Biochemist: The target is a GIY-YIG domain-containing protein from Bacteria candidate phyla, possibly just one domain of it: MPSSELSVVFGYVYPLHSLANGSLYVGFTHNLKKRIAEHNKGLNRATQAYLPWELIYYEAHRNEVDARRREKYLKTTPGGRALKNMLREQFVDSHDLNHRKSTTGYA

The starting minibinder is: MSLEEEVKQVLNQAASISPNIPPEEYEQLVREILEAIEKSGGNKGFVVWIFLPDKGKGKIRKIVFEVPDEEEE

Predicted complex (target, then binder):
């Protein structure tokens, strides 16, 4: 019985959006702060070419198997589309439309 | 570890990335998350989506809960 392990270890699924070219990267980690810093320091081959990257949201999963499945899904074309749809709602909520005139992008 | 401490760990990730979460906002978010988890009747496999503040304002912009059932159709 692994009584020494804490009963919950959150897994963080995090999409990054490149400010350089608009591409998406999806990763998984147990230490979100450290991992984001590594990406933006150019320490990850998958993300070093299109710095900087922004994190707008992340998912904290209590079940690591579910987190890994979520990561895999978000790396697919349909998963990426679902993610962009969520980000549009986030931007509308922040009133980010004063510069961008895509007012009918989700109606 | 208590459920409250687990929830605080999630929020502390946000604070580590976007510091200066106001204490009142932090405490309210903890309560809202705990209430949502208890309302769902389960704490297994729950998912917390944390939307971070725009341009480093030090606020959590939005939290969305999804508590997956233990069973799928």
């Amino acid at each position: 019985m692994p009584s020494s392990e804490l009963s919950v270890v959150f897994g963080y699924v995090y999409p990054l959006h490149s400010l350089a070219n608009g591409s998406l990267y999806v990763g998984f980690t147990h230490n979100l702060k450290k991992r984001i810093a590594e990406h933006n320091k150019g320490l990850n081959r998958a993300t070093q070419a299109y710095l900087p990257w922004e994190l707008i949201y992340y998912e904290a999963h209590r079940n690591e198997v579910d987190a890994r499945r979520r990561e895999k899904y978000l790396k697919t074309t349909p998963g990426g589309r679902a993610l962009k749809n969520m980000l549009r709602e986030q931007f509308v909520d922040s009133h980010d439309l004063n510069h961008r005139k895509s007012t009918t992008g989700y109606a | 570890m208590s459920l409250e401490e687990e929830v605080k760990q999630v929020l502390n990730q946000a604070a580590s990335i976007s510091p200066n979460i106001p204490p009142e906002e932090y405490e309210q978010l903890v309560r809202e998350i705990l209430e949502a988890i208890e309302k769902s009747g389960g704490n297994k496999g729950f998912v917390v989506w944390i939307f971070l503040p725009d341009k480093g304002k030090g606020k959590i912009r939005k939290i969305v809960f999804e508590v997956p059932d233990e069973e799928e159709e």

Structural biologist: Every structure and binding effect we discuss is inferred by computation, not measured.

Biochemist: What does the first step, V10A/F46L/F51Y/L52T, do to the binder?

Structural biologist: Predicted affinity stays about level, so the starting design remains the incumbent. The binder shifts, and its positions 46 and 52 lose their backbone hydrogen bonds to target Arg62 and Ile56. New contacts, including binder Val7 against target Phe10, may compensate.

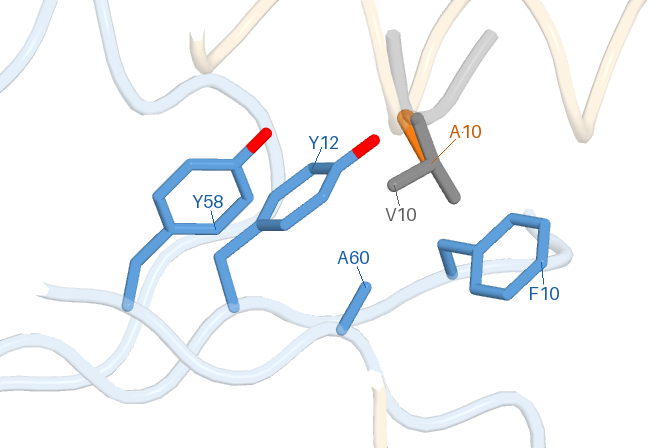
V10A, with the old side chain in gray, the new in orange, and target Phe10, Tyr12, Tyr58 and Ala60 in blue. Dashes in these pictures mark polar contacts in a single prediction; some don't hold up in repeat predictions, and the text doesn't count them.

Biochemist: And V10Y/A14I/I17F/I50E?

Structural biologist: That is a poorer predicted binder, with no reliable placement on the target. Three enlarged helix residues may crowd the interface, while glutamate puts a charge where binder Ile50 lay against target Tyr58.

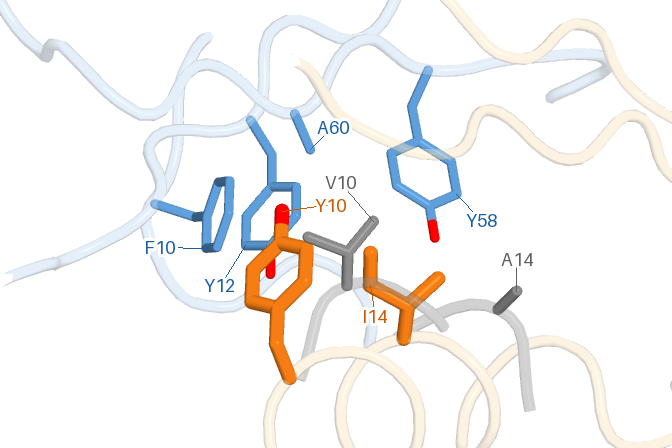
V10Y/A14I laid onto the earlier pose, beside target Phe10, Tyr12, Tyr58 and Ala60.

Biochemist: What about W49K alone?

Structural biologist: Predicted affinity rises, and this becomes the incumbent. On the binder's first strand, Lys49 keeps tryptophan's contacts with target Tyr57 and Glu59 but gives up Met86. A flexible, positive side chain plausibly suits the acidic Glu59, despite target Arg70 nearby.

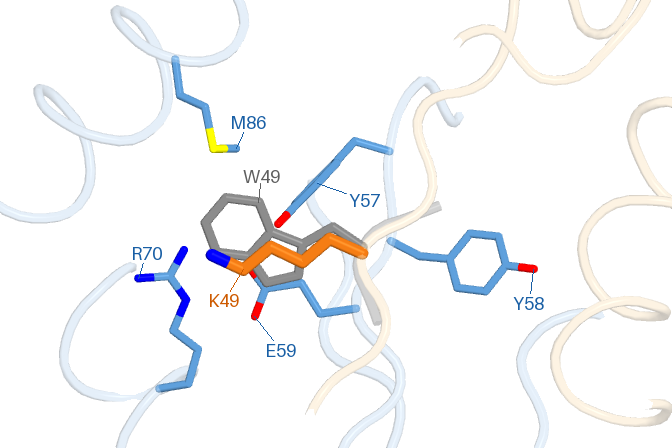
W49K among target Tyr57, Glu59, Arg70 and Met86.

Biochemist: With Lys49 in place, how does Q13M/F51E/D54P fare?

Structural biologist: It is about as likely to bind, by the model, and isn't kept. Binder Met13 trades glutamine's hydrogen bonds to the backbone of target Leu32 and Lys33 for nonpolar contact extending to Ile36. Binder Glu51 leaves target Met86 and Leu87 but hydrogen-bonds to Gln90. These exchanges may cancel.

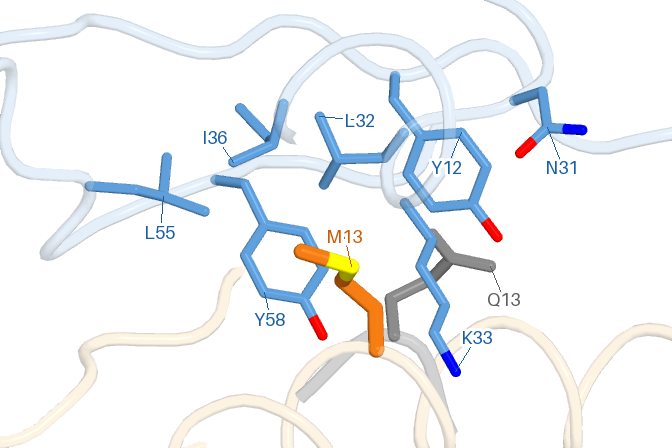
Q13M with target Tyr12, Leu32, Lys33, Ile36 and Tyr58.

Biochemist: What follows from Q9Y/K44Y/F46Q?

Structural biologist: Predicted affinity falls sharply, and no dependable pose emerges. Binder positions 9 and 44 only grazed the target, whereas Phe46, in the loop before the first strand, rested against target Phe10 and Arg62. Losing that ring is the likeliest cause, though it isn't isolated.

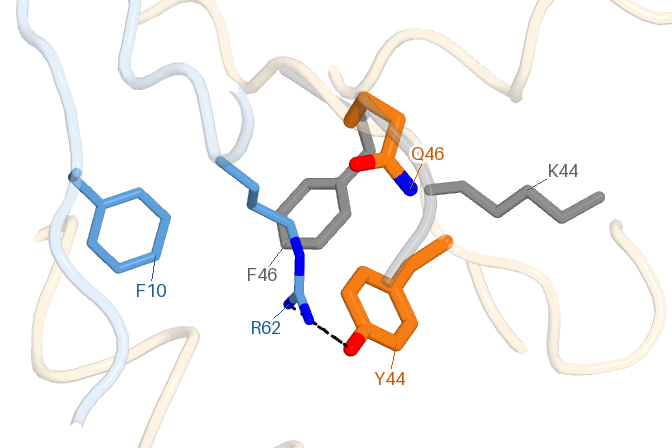
F46Q/K44Y near target Phe10 and Arg62.

Biochemist: And G45N/F46Y, in the same loop?

Structural biologist: This is a better predicted binder, so both mutations carry forward. Binder Asn45 hydrogen-bonds to target Asn63, which glycine hardly reached. Binder Tyr46 preserves the ring contacts with target Phe10 and Arg62, and the backbone bond to the latter. Adding a polar contact while retaining the ring may explain the gain.

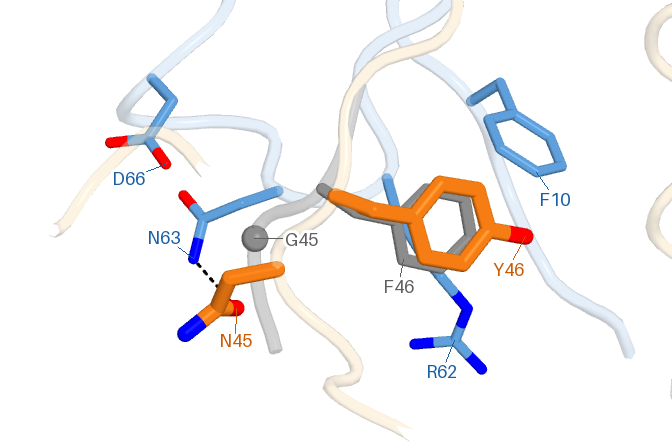
G45N/F46Y with target Phe10, Arg62, Asn63 and Asp66.

Biochemist: How does V48A/L52I/R61E compare?

Structural biologist: By the model, it is less likely to bind. Binder positions 48 and 52 keep their backbone bonds, but Glu61, on the second strand, loses arginine's contact with target Phe91. The pose also shifts, separating binder Glu6 from target Phe10. No single mutation can be blamed.

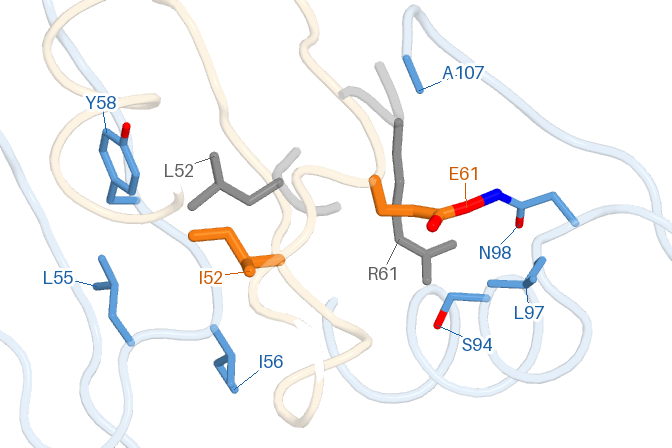
L52I/R61E with target residues including Leu55, Ile56 and Tyr58.

Biochemist: What happens with M1Q/I17V/K39R/K44N?

Structural biologist: Predicted affinity rises, giving a new incumbent, though the contacts don't explain why. Binder Gln1 lets go of target Val8, and binder Val17 keeps target Leu55 but loses Leu32. The binder's Arg39 makes no lasting contact, and its Asn44 meets target Arg62 as lysine did.

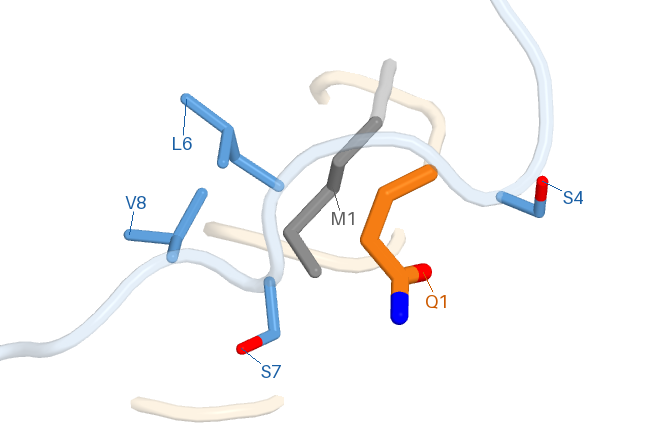
M1Q beside target Ser4, Leu6, Ser7 and Val8.

Biochemist: Then A36E/I50F?

Structural biologist: Predicted affinity hardly moves, so the incumbent stays. Binder Glu36, on the second helix, doesn't engage the target. Binder Phe50, like isoleucine, lies against target Tyr58 and bonds to its backbone, suggesting room for a larger nonpolar residue.

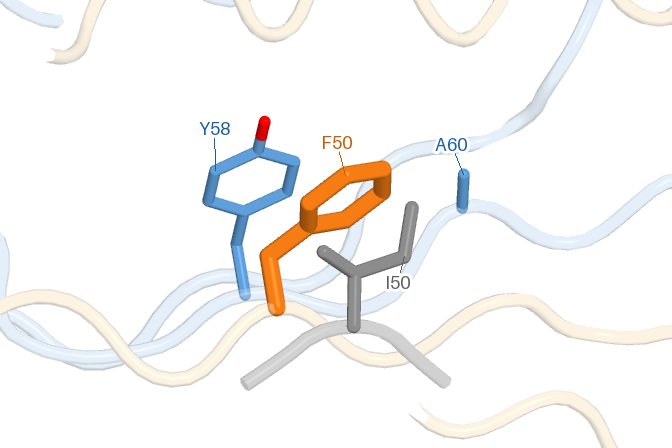
I50F next to target Tyr58 and Ala60.

Biochemist: What does Q13M/F51Q/D54P give?

Structural biologist: A poorer predicted binder. Its Met13 cannot make glutamine's side-chain hydrogen bonds, and this time gains no contact with target Ile36. Binder Gln51 retains target Gln90 but loses Tyr57, Met86 and Leu87, a largely nonpolar patch that probably suits phenylalanine. Glu51, in the similar earlier step, at least held target Tyr57.

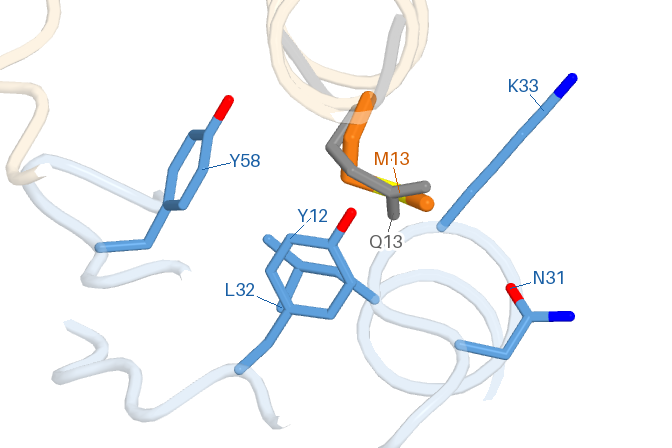
Q13M amid target Tyr12, Leu32, Lys33 and Tyr58.

Biochemist: And Q9L/Q13V/A14W, along the first helix?

Structural biologist: Predicted affinity falls. Replacing the two binder glutamines removes hydrogen bonds to the target backbone at Val8, Leu32 and Lys33, which nonpolar side chains cannot supply. Binder Trp14 no longer nestles against target Tyr58 as alanine did, and its bulk may contribute to a shift in pose.

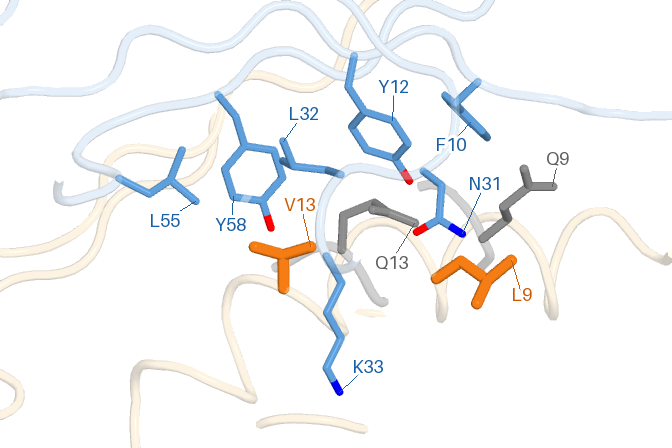
Q9L/Q13V with target Phe10, Tyr12, Leu32, Lys33 and Tyr58.

Biochemist: Where does Q1F/L11W/Y46E/D54T lead?

Structural biologist: To a far poorer predicted binder. Its Glu46 loses target Phe10 and the backbone bond to Arg62, and the pose moves. New contacts from binder Trp11 to target Tyr58 and binder Thr54 to target Phe91 don't make up for it. A charge complementary to target Arg62 seems no substitute for the ring.

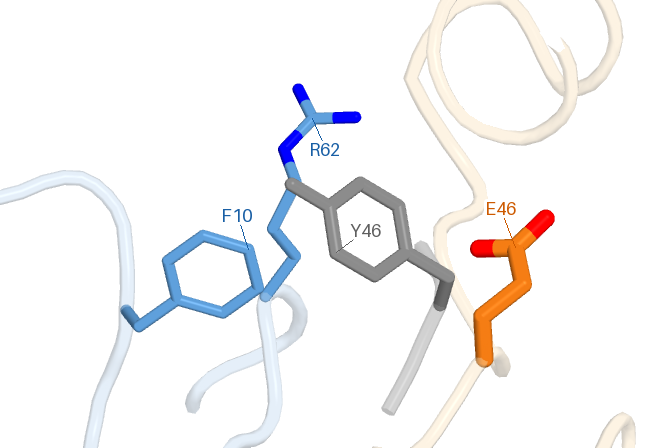
Y46E beside target Phe10 and Arg62.

Biochemist: What about the single mutation R61K?

Structural biologist: Predicted affinity is essentially unchanged, and arginine stays. Binder Lys61 only brushes target Gln90, where arginine made fuller contact, so that contact appears to matter little.

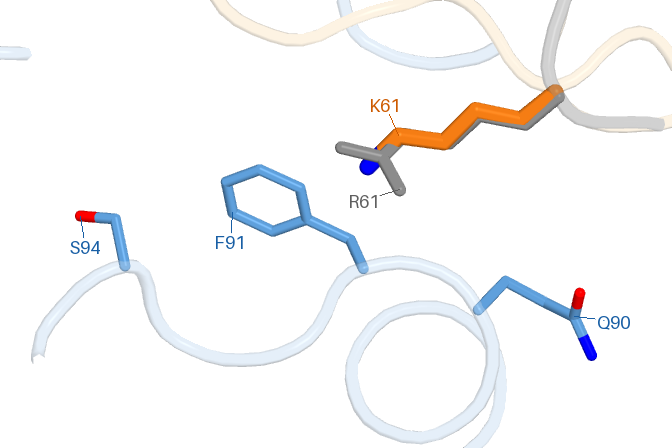
R61K near target Gln90, Phe91 and Ser94.

Biochemist: How about Q1Y/E6D/L52I/D54S?

Structural biologist: The model makes it much less likely to bind. On the binder's first helix, Asp6 loses glutamate's salt bridge to target Arg62, and Gln9 loses its bond to target Val8. Binder Ile52 keeps leucine's partners. The shorter acid may contribute, but four mutations arrive together.

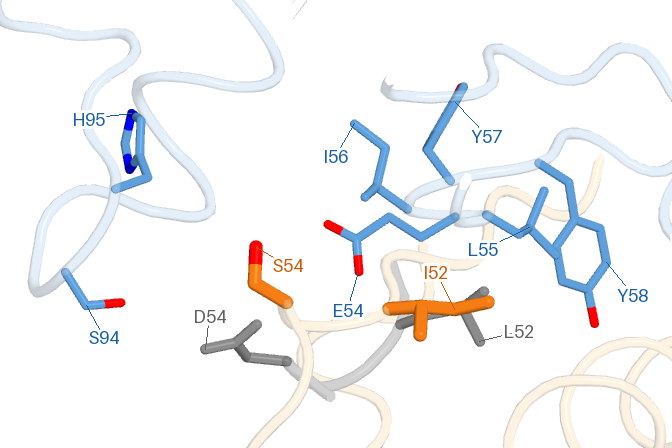
L52I/D54S with target Glu54, Leu55, Ile56 and Tyr58.

Biochemist: And E6D/A14H/L52N?

Structural biologist: Predicted affinity falls steeply. Here binder Asp6 keeps the salt bridge, so aspartate can reach. Binder Asn52, just past the first strand, holds its backbone bond but loses leucine's nonpolar contacts with target Leu55, Ile56 and Tyr58. Binder His14 hydrogen-bonds to that tyrosine without resting against it. Poorer coverage of this hydrophobic patch is a reasonable explanation.

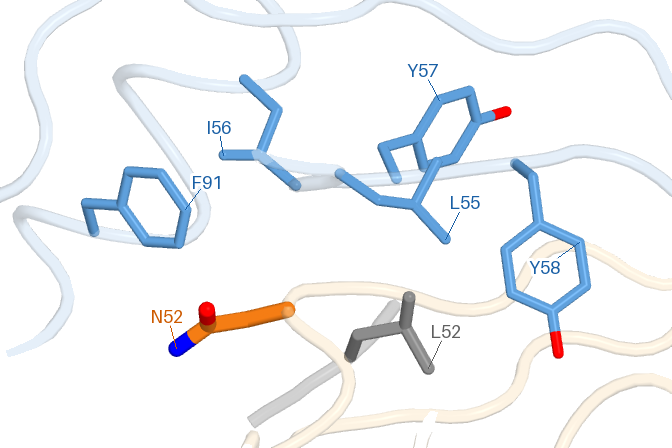
L52N among target Leu55, Ile56, Tyr58 and Phe91.

Biochemist: What comes of A14L/S40A/I50F?

Structural biologist: A better predicted binder, which becomes the incumbent. Its Leu14 and Phe50 both lean on target Tyr58, from helix and strand respectively, while its Ala40 makes no lasting contact. Larger nonpolar side chains may enclose the tyrosine more fully. Since I50F brought no gain alongside A36E, the other mutations or the combination probably matter.

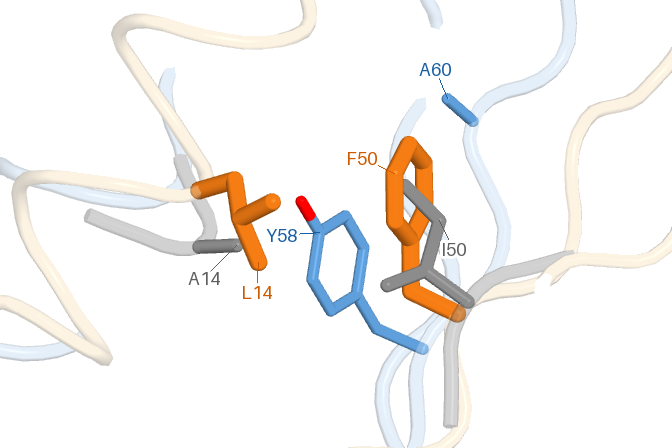
A14L/I50F beside target Tyr58 and Ala60.

Biochemist: From there, what does Q13M/A36E/I60V do?

Structural biologist: It leaves predicted affinity about the same and isn't adopted. Binder Met13 exchanges a hydrogen bond to target Leu32 for close contact with Asn31 and Leu32, apparently an even trade. The other two positions stay clear of the target.

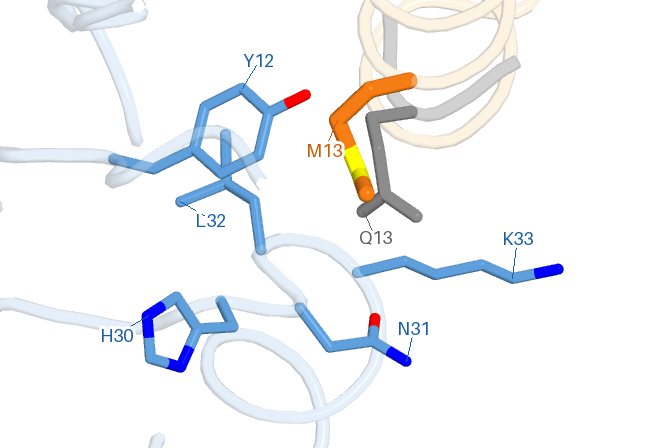
Q13M with target Tyr12, Asn31, Leu32 and Lys33.

Biochemist: And E6W/F50Q/D54W/K55M?

Structural biologist: It is far less likely to bind, by the model, and cannot be placed with confidence. Tryptophan cannot form binder Glu6's salt bridge to target Arg62, and glutamine replaces the ring beside target Tyr58. Either could hurt.

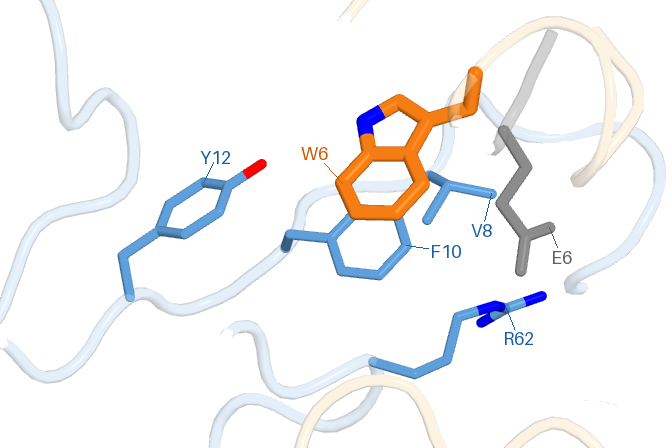
E6W laid onto the earlier pose, near target Val8, Phe10, Tyr12 and Arg62.

Biochemist: What about Y46R/V47W?

Structural biologist: Predicted affinity falls a long way. Binder Trp47 touches target His61 as valine did, but binder Arg46 loses target Phe10 and the backbone bond to Arg62. Removing the ring and placing a positive charge near another arginine probably both cost something, though tryptophan's bulk could contribute.

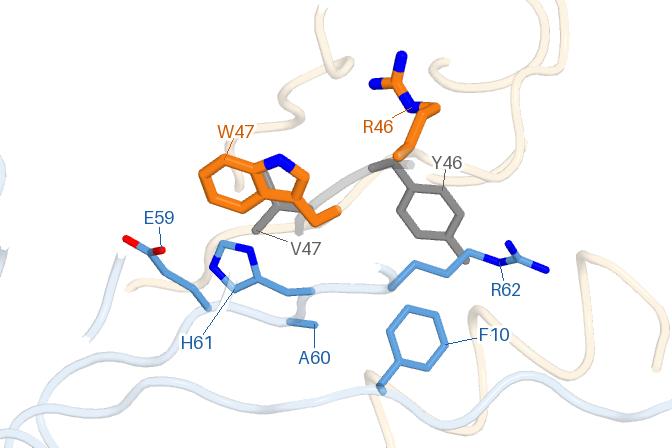
Y46R/V47W with target Phe10, His61 and Arg62.

Biochemist: Which design is best overall?

Structural biologist: The incumbent carrying M1Q/A14L/I17V/K39R/S40A/K44N/G45N/F46Y/W49K/I50F. It is a far better predicted binder than the start, with a confidently modelled interface: QSLEEEVKQVLNQLASVSPNIPPEEYEQLVREILEAIERAGGNNNYVVKFFLPDKGKGKIRKIVFEVPDEEEE

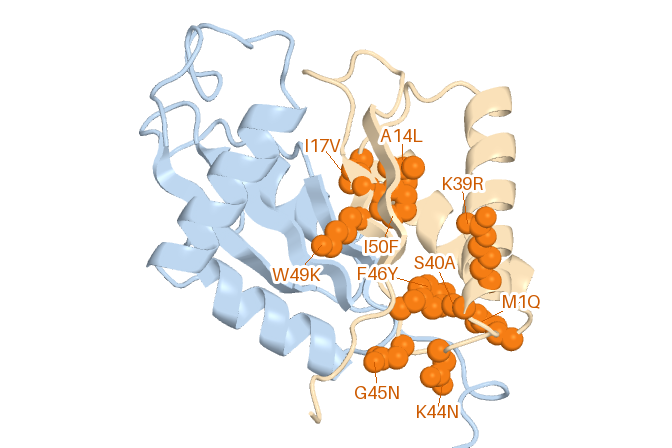
The final complex, with the target in pale blue, the binder in pale orange, and side chains that differ from the start as orange spheres.

Biochemist: So what does this target want from a binder?

Structural biologist: The predictions favor an extended segment whose positions 46, 48, 50 and 52 pair with the backbone of target Arg62, Ala60, Tyr58 and Ile56, with a helix alongside. They favor an aromatic ring at binder position 46 against target Phe10 and Arg62, and nonpolar binder residues around target Tyr58: leucine at 14 and 52, and phenylalanine or isoleucine at 50. Binder Phe51 covers target Tyr57 and Met86.

Among polar residues, they favor binder Lys49 beside target Glu59, the only gain traced to one mutation. The best design also uses its Glu6 to pair with target Arg62, its Asn45 to meet target Asn63 and Asp66, and its Gln9 and Gln13 to bond to the target backbone, although methionine is sometimes tolerated at 13.

They disfavor designs with glutamine, glutamate or arginine at binder position 46, polar residues at 50, or aromatic residues at 14, and those replacing Glu6. Those warnings all come from combined mutations, and the even result for the design containing F46L/L52T suggests that a shifted pose can sometimes offset lost contacts.